# Mutating a nanobody against a bacterial nucleotidyl transferase domain

The nanobody covers a largely helical surface of a bacterial polymerase nucleotidyl transferase domain-containing protein, where alanines and leucines lie among charged side chains. All structures and binding effects described here come from computation, and none has been measured.

Target sequence: MLNPLAVIERHIAEIRALGARRIGVFGSFARSEAHDESDVDVYVEFEDEKRTYDNFFALHELLEKLLGRSVDLVTDKALTETKARLILPTVRYAAVHP

Starting nanobody: QVQLVESGGGLVRTGGSLRLSCAASGSISSNNITKWYRQAPGLQREWIATIFHTGIEIYASSVEGRFTGSRENEETVYLYLNNLEPEDTAVYYCEVLDLSSGKYYWGQGTQVTVSS

In silico complex, binder last:
């Protein structure tokens, strides 16, 4: 049974190495409504200096490899004001352990 | 202190192969991450691969299936470049993040030139 947040937490060192300051899950997996083929909706905030196209692509590839399914990766800078108000309150964030 | 040296570049014909090496000149922790980048003249640097300390490897879509990483040990990582094309012509760099110290290391790069 896939628990995306647990997988992300287990691999937080790799995720932070790609410049992620904060990362979480939203959508069907955050609401416990996911089915076997659901995409995983992931929200990420990068460190300011690490917000690059390269890091975004690398993180997306990593998450798909770790989760074994498609990932819809969204950054704070990519959200419209309207979408941010709808999505951000629903995000379940990974615990950060140094 | 620790220095990274990339090597293995050179001139190769279209369809050829090369093996690049990223080697540290001193001790780095086993808990390290190696990234590969390339930069063609007049273009922005492009990320192409990451080899994690855990053995996980990820690749940019532009090189996936053609380039393969391999970790020899804590200090040495290889990048195999197959089916090279003129568009792969660039200086190739490795970057190492030592997760124990938080330190980043860069090499000076190795030139890859692919002729028609």
């Amino acid at each position: 049974m896939l628990n995306p947040l647990a997988v992300i937490e287990r691999h937080i060192a790799e995720i932070r190495a790609l410049g992620a300051r904060r990362i979480g899950v939203f959508g069907s997996f955050a609401r416990s409504e996911a089915h076997d083929e659901s995409d995983v909706d992931v929200y990420v905030e990068f460190e300011d200096e690490k917000r690059t196209y390269d890091n975004f692509f690398a993180l997306h590839e990593l998450l798909e490899k770790l989760l074994g399914r498609s990932v819809d990766l969204v950054t704070d800078k990519a959200l419209t004001e309207t979408k941010a108000r709808l999505i951000l309150p629903t995000v379940r964030y990974a615990a950060v352990h140094p | 202190q620790v220095q990274l040296v990339e090597s293995g570049g050179g001139l190769v014909r279209t369809g050829g192969s090369l093996r690049l090496s990223c080697a540290a000149s001193g001790s780095i922790s086993s808990n390290n991450i190696t990234k590969w980048y390339r930069q063609a003249p007049g273009l922005q640097r492009e990320w192409i691969a990451t080899i994690f300390h855990t053995g996980i490897e990820i690749y940019a879509s532009s090189v996936e299936g053609r380039f393969t990483g391999s970790r020899e040990n804590e200090e040495t990582v290889y990048l195999y470049l197959n089916n090279l094309e003129p568009e792969d012509t660039a200086v190739y760099y490795c970057e190492v993040l030592d997760l124990s110290s938080g330190k980043y290391y860069w090499g000076q790069g190795t030139q890859v030139t692919v002729s028609s």

Residues are numbered sequentially along each chain, not by an antibody scheme. Initially, CDR2 makes most of the contacts: Phe52 lies against target Glu14, Leu18 and Leu62, Thr54 hydrogen-bonds to target Glu14, and Ile58 rests on target Ala58, Glu61 and Leu62. Framework Trp47 covers target Asp54, Phe57 and Ala58, while CDR3 Tyr104 hydrogen-bonds to target Lys50.

All mutations are in the nanobody. Each variant is built from, and compared with, the parent sequence, meaning the best design so far.

## Lys35→Ala, Thr54→Tyr, Ile56→Leu and Leu99→Phe

These mutations together are predicted to destabilize the complex greatly, leaving no reliable pose. In the parent, Thr54 hydrogen-bonds to target Glu14 and Ile56 lies against target Lys65, while Lys35 and Leu99 only graze the surface. Tyrosine may be too long to preserve that hydrogen bond, although its effect is not isolated.

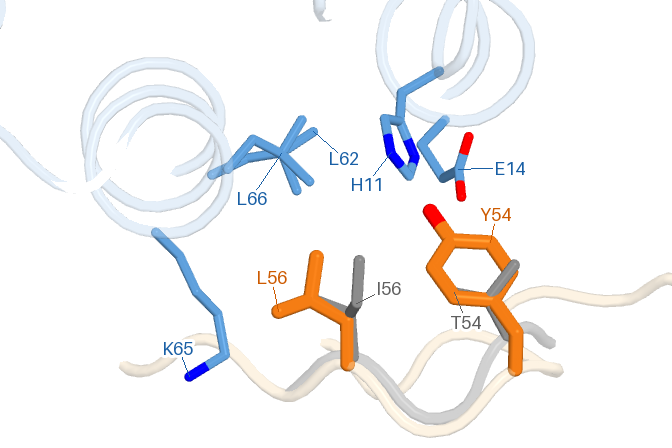
Ile56→Leu and Thr54→Tyr on the parent pose near target Glu14 and Lys65, with old side chains gray, new ones orange and target residues blue. The close-ups each come from a single predicted structure, whose polar contacts are dashed; the discussion ignores those that don't recur across predictions.

## Ile33→Pro, Lys35→Leu and Ile58→Trp

This variant ranks far worse, and its binding mode is unresolved. Tryptophan may crowd the space Ile58 fills against target Ala58, Glu61 and Leu62. The CDR1 mutations remove only marginal contacts, but proline could distort the backbone.

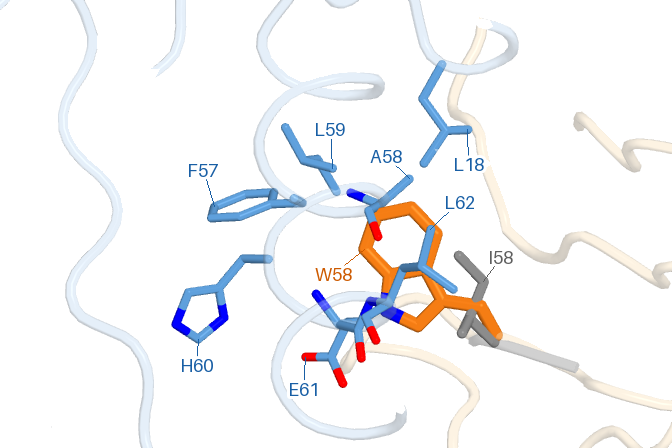
Ile58→Trp on the parent pose, beside target Ala58, Glu61 and Leu62.

## Phe52→Trp and Ile58→Val

The pair is expected to reduce affinity sharply, with no dependable placement on the target. Both original side chains touch target Leu62, so enlarging one and shortening the other may disturb their shared packing in this background. Neither is tested alone.

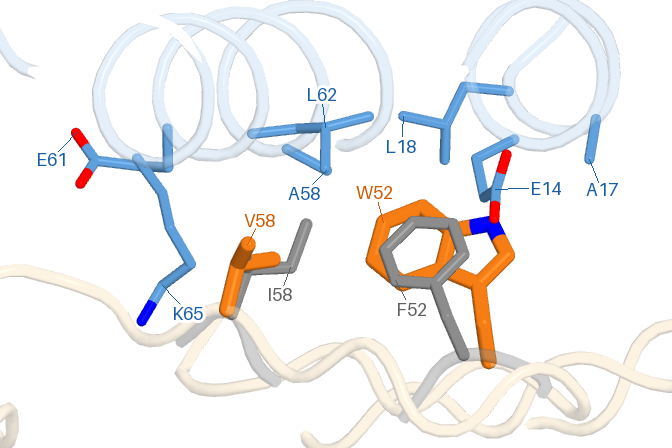
Phe52→Trp and Ile58→Val near target Glu14, Leu18 and Leu62.

## Lys35→Tyr, Ile56→Thr and Ile58→Val

The combination is predicted to be strongly deleterious. Both isoleucines give up nonpolar surface that meets target residues from Ala58 to Lys65, and a ring replaces the flexible CDR1 lysine. Without a credible pose, these effects cannot be separated.

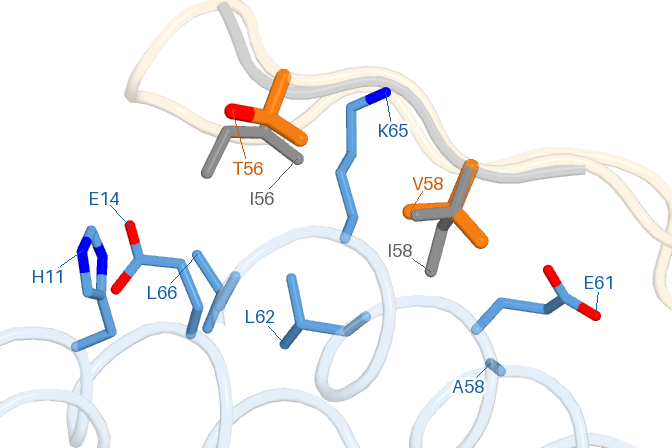
Ile58→Val and Ile56→Thr on the parent pose, near target Ala58, Leu62 and Lys65.

## Ile33→Leu, His53→Phe and Tyr59→Phe

This variant ranks better and becomes the parent sequence. CDR1 Leu33 settles against target Ala17, which isoleucine only brushed. In CDR2, Phe53 lies on target Ala13, whereas histidine lay on target Glu14. Position 59 remains at the fringe of target Glu61. Small alanines leave room for hydrophobic partners to approach the helix, so covering them plausibly explains the joint gain.

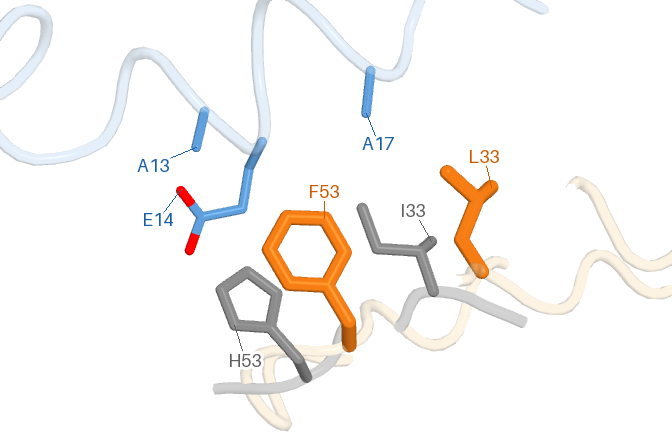
His53→Phe and Ile33→Leu beside target Ala13, Glu14 and Ala17.

## Ile56→Thr, Leu97→Ile and Tyr104→Arg

Together these are expected to reduce affinity. Ile56 now rests on target Glu14 and Lys65; threonine keeps the lysine contact but exchanges packing on the glutamate for a hydrogen bond. The CDR3 positions lose faint contacts with target Ala17 and Lys50, and Trp47 loses contact with target Glu61. The new bond apparently does not offset the lost packing.

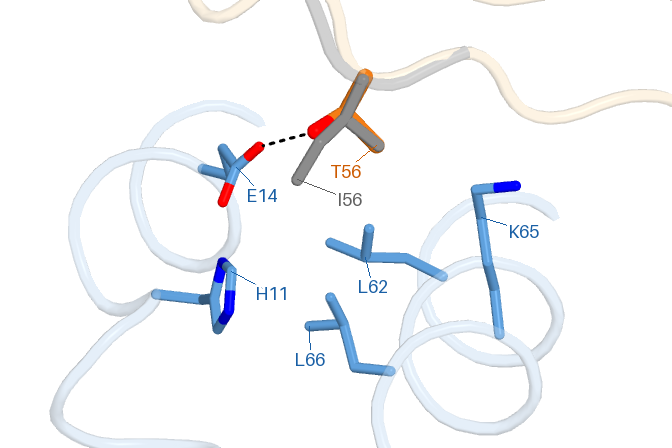
Ile56→Thr near target Glu14 and Lys65.

## Asn31→Asp, Phe52→Leu, Ile56→Leu and Phe59→Tyr

A large destabilization of the complex is predicted, and no convincing pose emerges. Asn31 and Phe59 make little or no contact, and leucine resembles Ile56. Suspicion therefore falls on position 52, where leucine may not span target Glu14, Leu18 and Leu62 as the ring does.

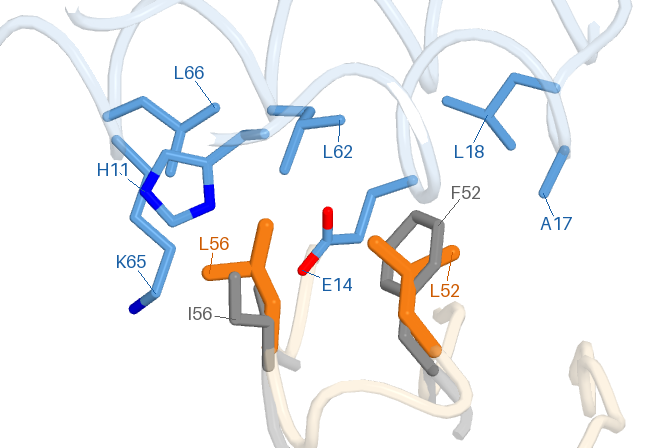
Ile56→Leu and Phe52→Leu on the parent pose, near target Glu14, Leu18 and Lys65.

## Phe52→Thr and Phe53→Leu

The double mutation ranks far worse and yields no trustworthy complex. It removes neighboring CDR2 rings, one over the target leucines and one over target Ala13. Small, polar threonine in particular seems a poor cover for a hydrophobic patch.

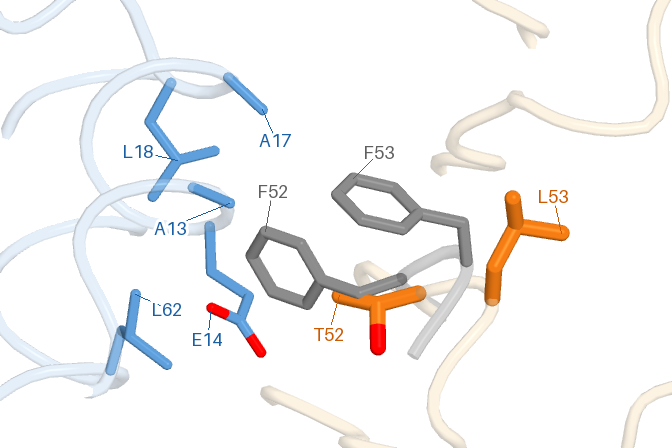
Phe52→Thr and Phe53→Leu on the parent pose, near target Ala13, Leu18 and Leu62.

## Ile56→Leu, Phe59→His and Leu99→Phe

These mutations are predicted to be highly deleterious, and the nanobody's position becomes uncertain. CDR3 Leu99 rests on target Ala17 in this parent, where a rigid ring might fit badly. The earlier contacts do not single out a cause.

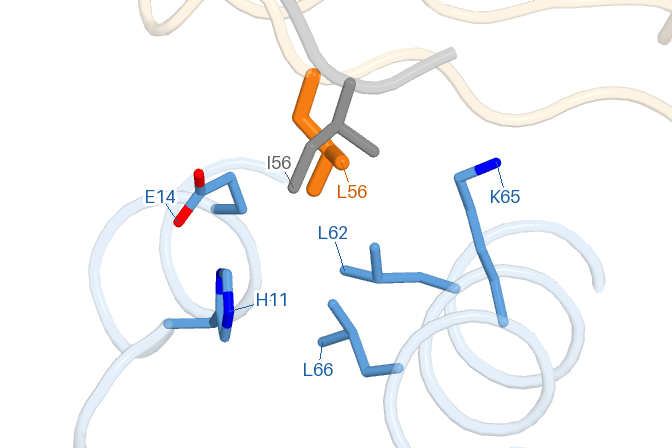
Ile56→Leu near target Glu14, Leu62 and Lys65.

## Ile56→Leu, Glu57→Ser, Phe59→Tyr and Tyr104→Thr

This set is predicted to be neutral, and the parent sequence is retained. Leu56 keeps the contacts with target Glu14 and Lys65 and adds target Leu62. Positions 57 and 59 stay peripheral, while Thr104 gives up a slight contact with target Lys50. Leucine can thus be accommodated at position 56, suggesting that it alone does not account for the earlier losses.

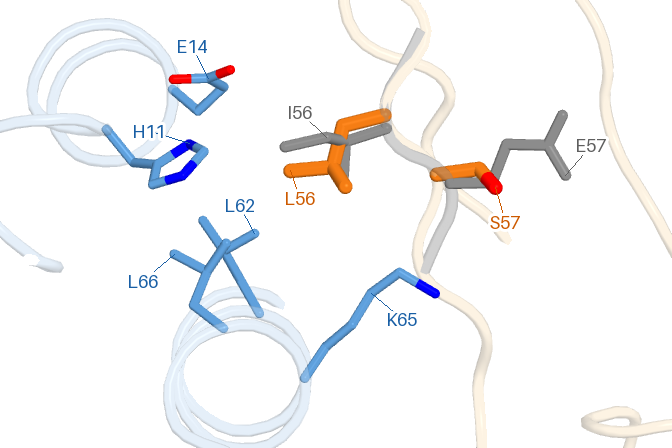
Ile56→Leu and Glu57→Ser near target Glu14, Leu62 and Lys65.

## Phe52→Lys and Ile56→Tyr

Affinity is expected to fall steeply with this pair, for which no reliable pose is found. Lysine could in principle pair with target Glu14, but it would bring a charge beside target Leu18 and Leu62. Tyrosine may also be too bulky between target Glu14 and Lys65.

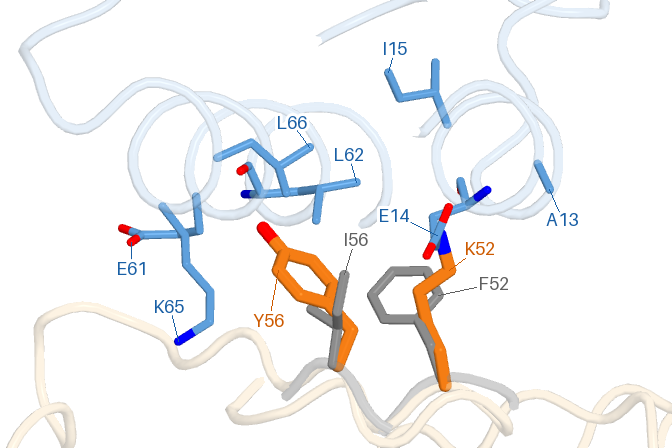
Ile56→Tyr and Phe52→Lys on the parent pose, near target Glu14, Leu62 and Lys65.

## Ile58→Val and Tyr104→Gln

These mutations are predicted to stabilize the complex, and both are carried forward. Val58 keeps target Glu61 and Leu62 but withdraws from target Ala58, and Gln104 drops the marginal contact with target Lys50. These changes do not explain the gain. Valine appeared earlier in variants that ranked far worse, so its effect may depend on the accompanying residues.

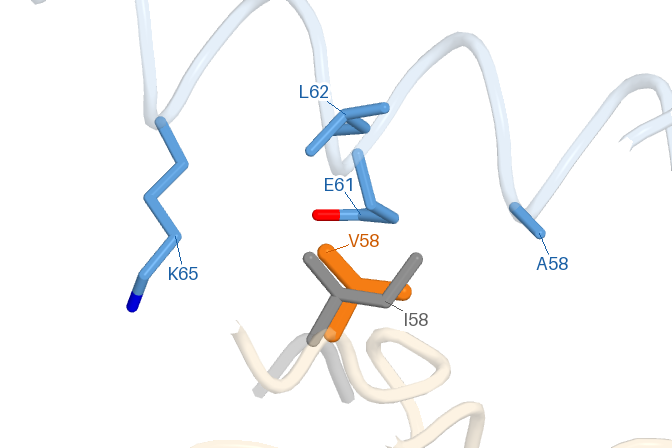
Ile58→Val beside target Ala58, Glu61 and Leu62.

## Lys35→Ile and Phe52→Tyr

The variant ranks far worse and lacks a well-defined pose. Lys35 now hydrogen-bonds to target Asn55, which an isoleucine side chain cannot do. Tyrosine preserves the ring at position 52 but may point a hydroxyl toward the target leucines. Either change could be responsible.

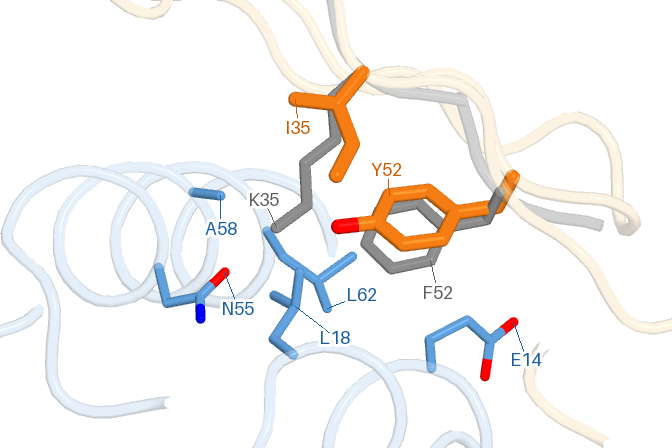
Phe52→Tyr and Lys35→Ile on the parent pose, near target Leu18, Asn55 and Leu62.

## Phe52→Ile, Thr54→Arg, Val58→Gln and Leu99→Met

This combination is predicted to destabilize the complex severely, with no credible arrangement remaining. It removes the ring over the target leucines and the threonine bonded to target Glu14, puts a polar group by target Leu62, and alters the residue covering target Ala17. Any attraction between arginine and the glutamate seems insufficient to compensate.

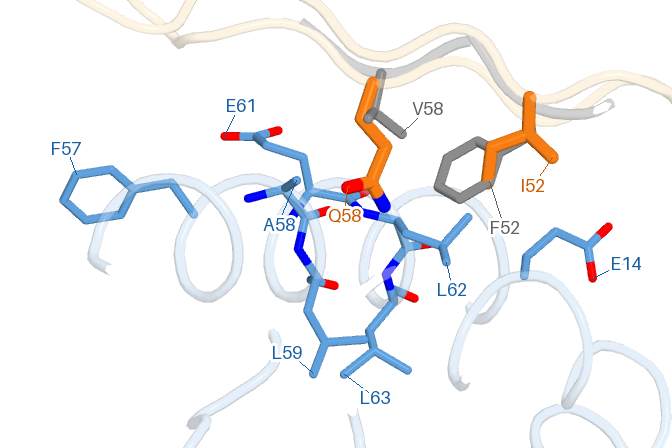
Val58→Gln and Phe52→Ile on the parent pose, near target Glu14, Ala58 and Leu62.

## Phe52→Trp, Glu57→Ser, Leu97→Asn and Gln104→Thr

The four mutations are expected to enhance affinity and define the new parent sequence. Trp52 retains the packing on target Glu14, Leu18 and Leu62 and adds a hydrogen bond to the Glu14 backbone, as its indole NH allows. Ser57 hydrogen-bonds through its own backbone to target Lys65, which glutamate only skimmed. Neither Asn97 nor Thr104 makes a lasting contact.

Elsewhere, target Asp54 gains a salt bridge with Lys35 and a hydrogen bond with framework Tyr37, although it also nears the like-charged nanobody Glu95. These new bonds plausibly underlie the gain, but no single mutation can be credited. Trp52 with Val58 ranked far worse in the starting background, so context evidently matters.

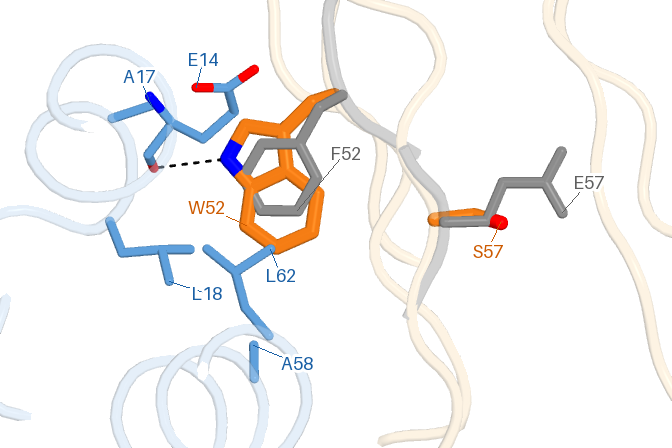
Phe52→Trp and Glu57→Ser, with target Glu14, Leu18 and Leu62.

## Lys35→His, Thr54→Arg and Val58→Pro

Jointly these are predicted to be very deleterious, leaving the pose undetermined. Histidine, shorter and mostly uncharged, is unlikely to reproduce the bonds from Lys35 to target Asp54 and Asn55. The threonine bond to target Glu14 also goes, and proline may distort the backbone where Val58 now meets target Ala58, Glu61 and Leu62.

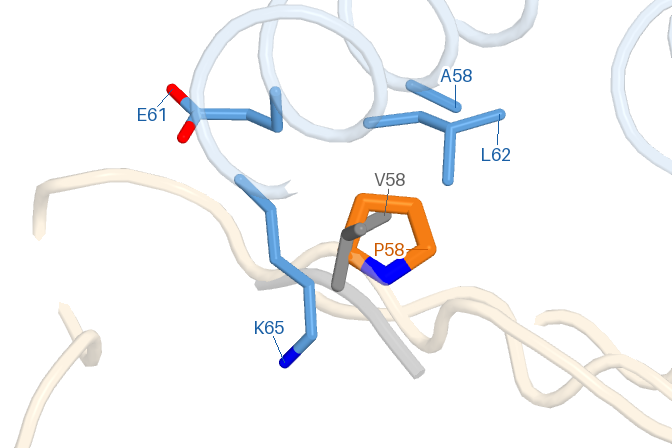
Val58→Pro on the parent pose, beside target Ala58, Glu61 and Leu62.

## Lys35→Ser, Phe53→Arg, Phe59→Leu and Leu99→Gly

This variant ranks far worse, with no dependable binding mode. Serine cannot form the salt bridge to target Asp54, arginine brings charge to target Ala13, and glycine leaves no side chain to cover target Ala17. These losses probably matter more than the change at peripheral position 59.

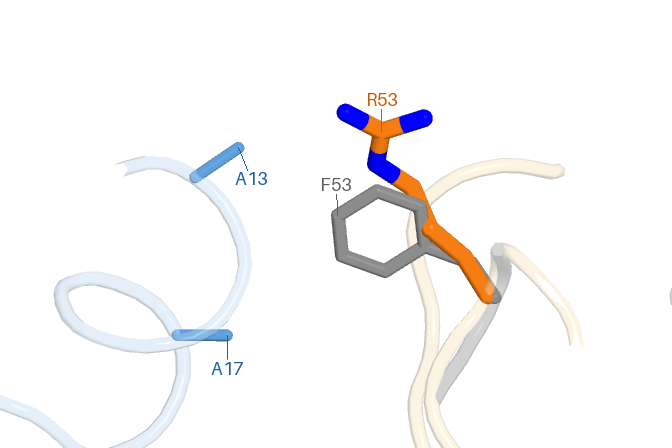
Phe53→Arg on the parent pose, near target Ala13 and Ala17.

## Trp52→Asn and Phe59→Met

A large drop in affinity is expected from this pair, and the complex cannot be modelled reliably. Asparagine can donate a hydrogen bond but lacks the broad surface that tryptophan lays over target Leu18 and Leu62. Because Phe59 only grazes target Glu61, position 52 is the likelier cause.

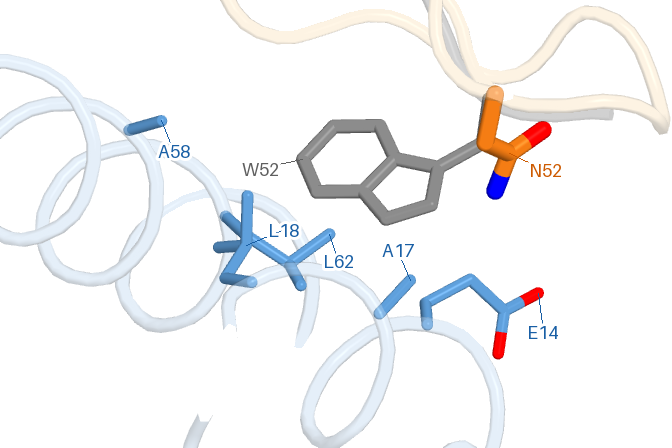
Trp52→Asn on the parent pose, near target Glu14, Leu18 and Leu62.

## The resulting design and the target's preferences

The best design carries Ile33→Leu, Phe52→Trp, His53→Phe, Glu57→Ser, Ile58→Val, Tyr59→Phe, Leu97→Asn and Tyr104→Thr. It ranks far better than the start, although its predicted interface is only moderately confident.

Final nanobody: QVQLVESGGGLVRTGGSLRLSCAASGSISSNNLTKWYRQAPGLQREWIATIWFTGISVFASSVEGRFTGSRENEETVYLYLNNLEPEDTAVYYCEVNDLSSGKTYWGQGTQVTVSS

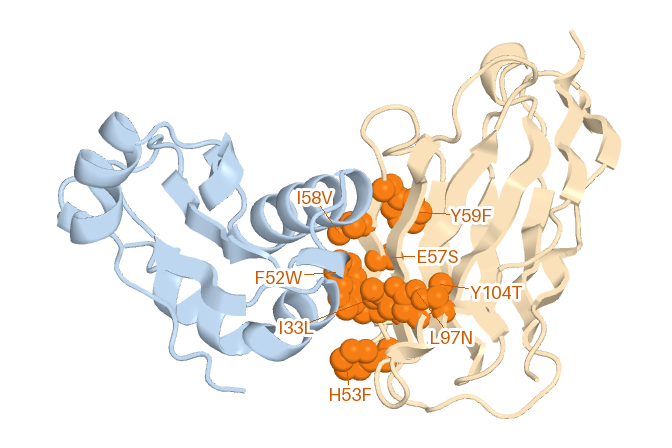
The final complex, with the target pale blue, the nanobody pale orange and side chains that differ from the start as orange spheres.

The predictions favor a large aromatic at nanobody position 52 over target Leu18 and Leu62, with tryptophan in the final context. Around it they favor hydrophobic residues: Phe53 on target Ala13, Leu33 and Leu99 on target Ala17, isoleucine or leucine at 56, a compact branched residue at 58, and Trp47 over target Phe57 and Ala58. The preferred polar contacts join Lys35 to target Asp54 and Asn55, Tyr37 to target Asp54, Thr54 to target Glu14, and the Ser57 backbone to target Lys65. Positions 97 and 104 appear not to need a target contact.

The predictions argue against replacing Lys35, Thr54 or Leu99, against a nonaromatic residue at 52, and against tryptophan, glutamine or proline at 58. Each such variant ranks far worse, though always with other mutations present. Nanobody Glu64 and Glu95 remain close to target Glu61 and Asp54, respectively, and whether removing these like charges would help is untested.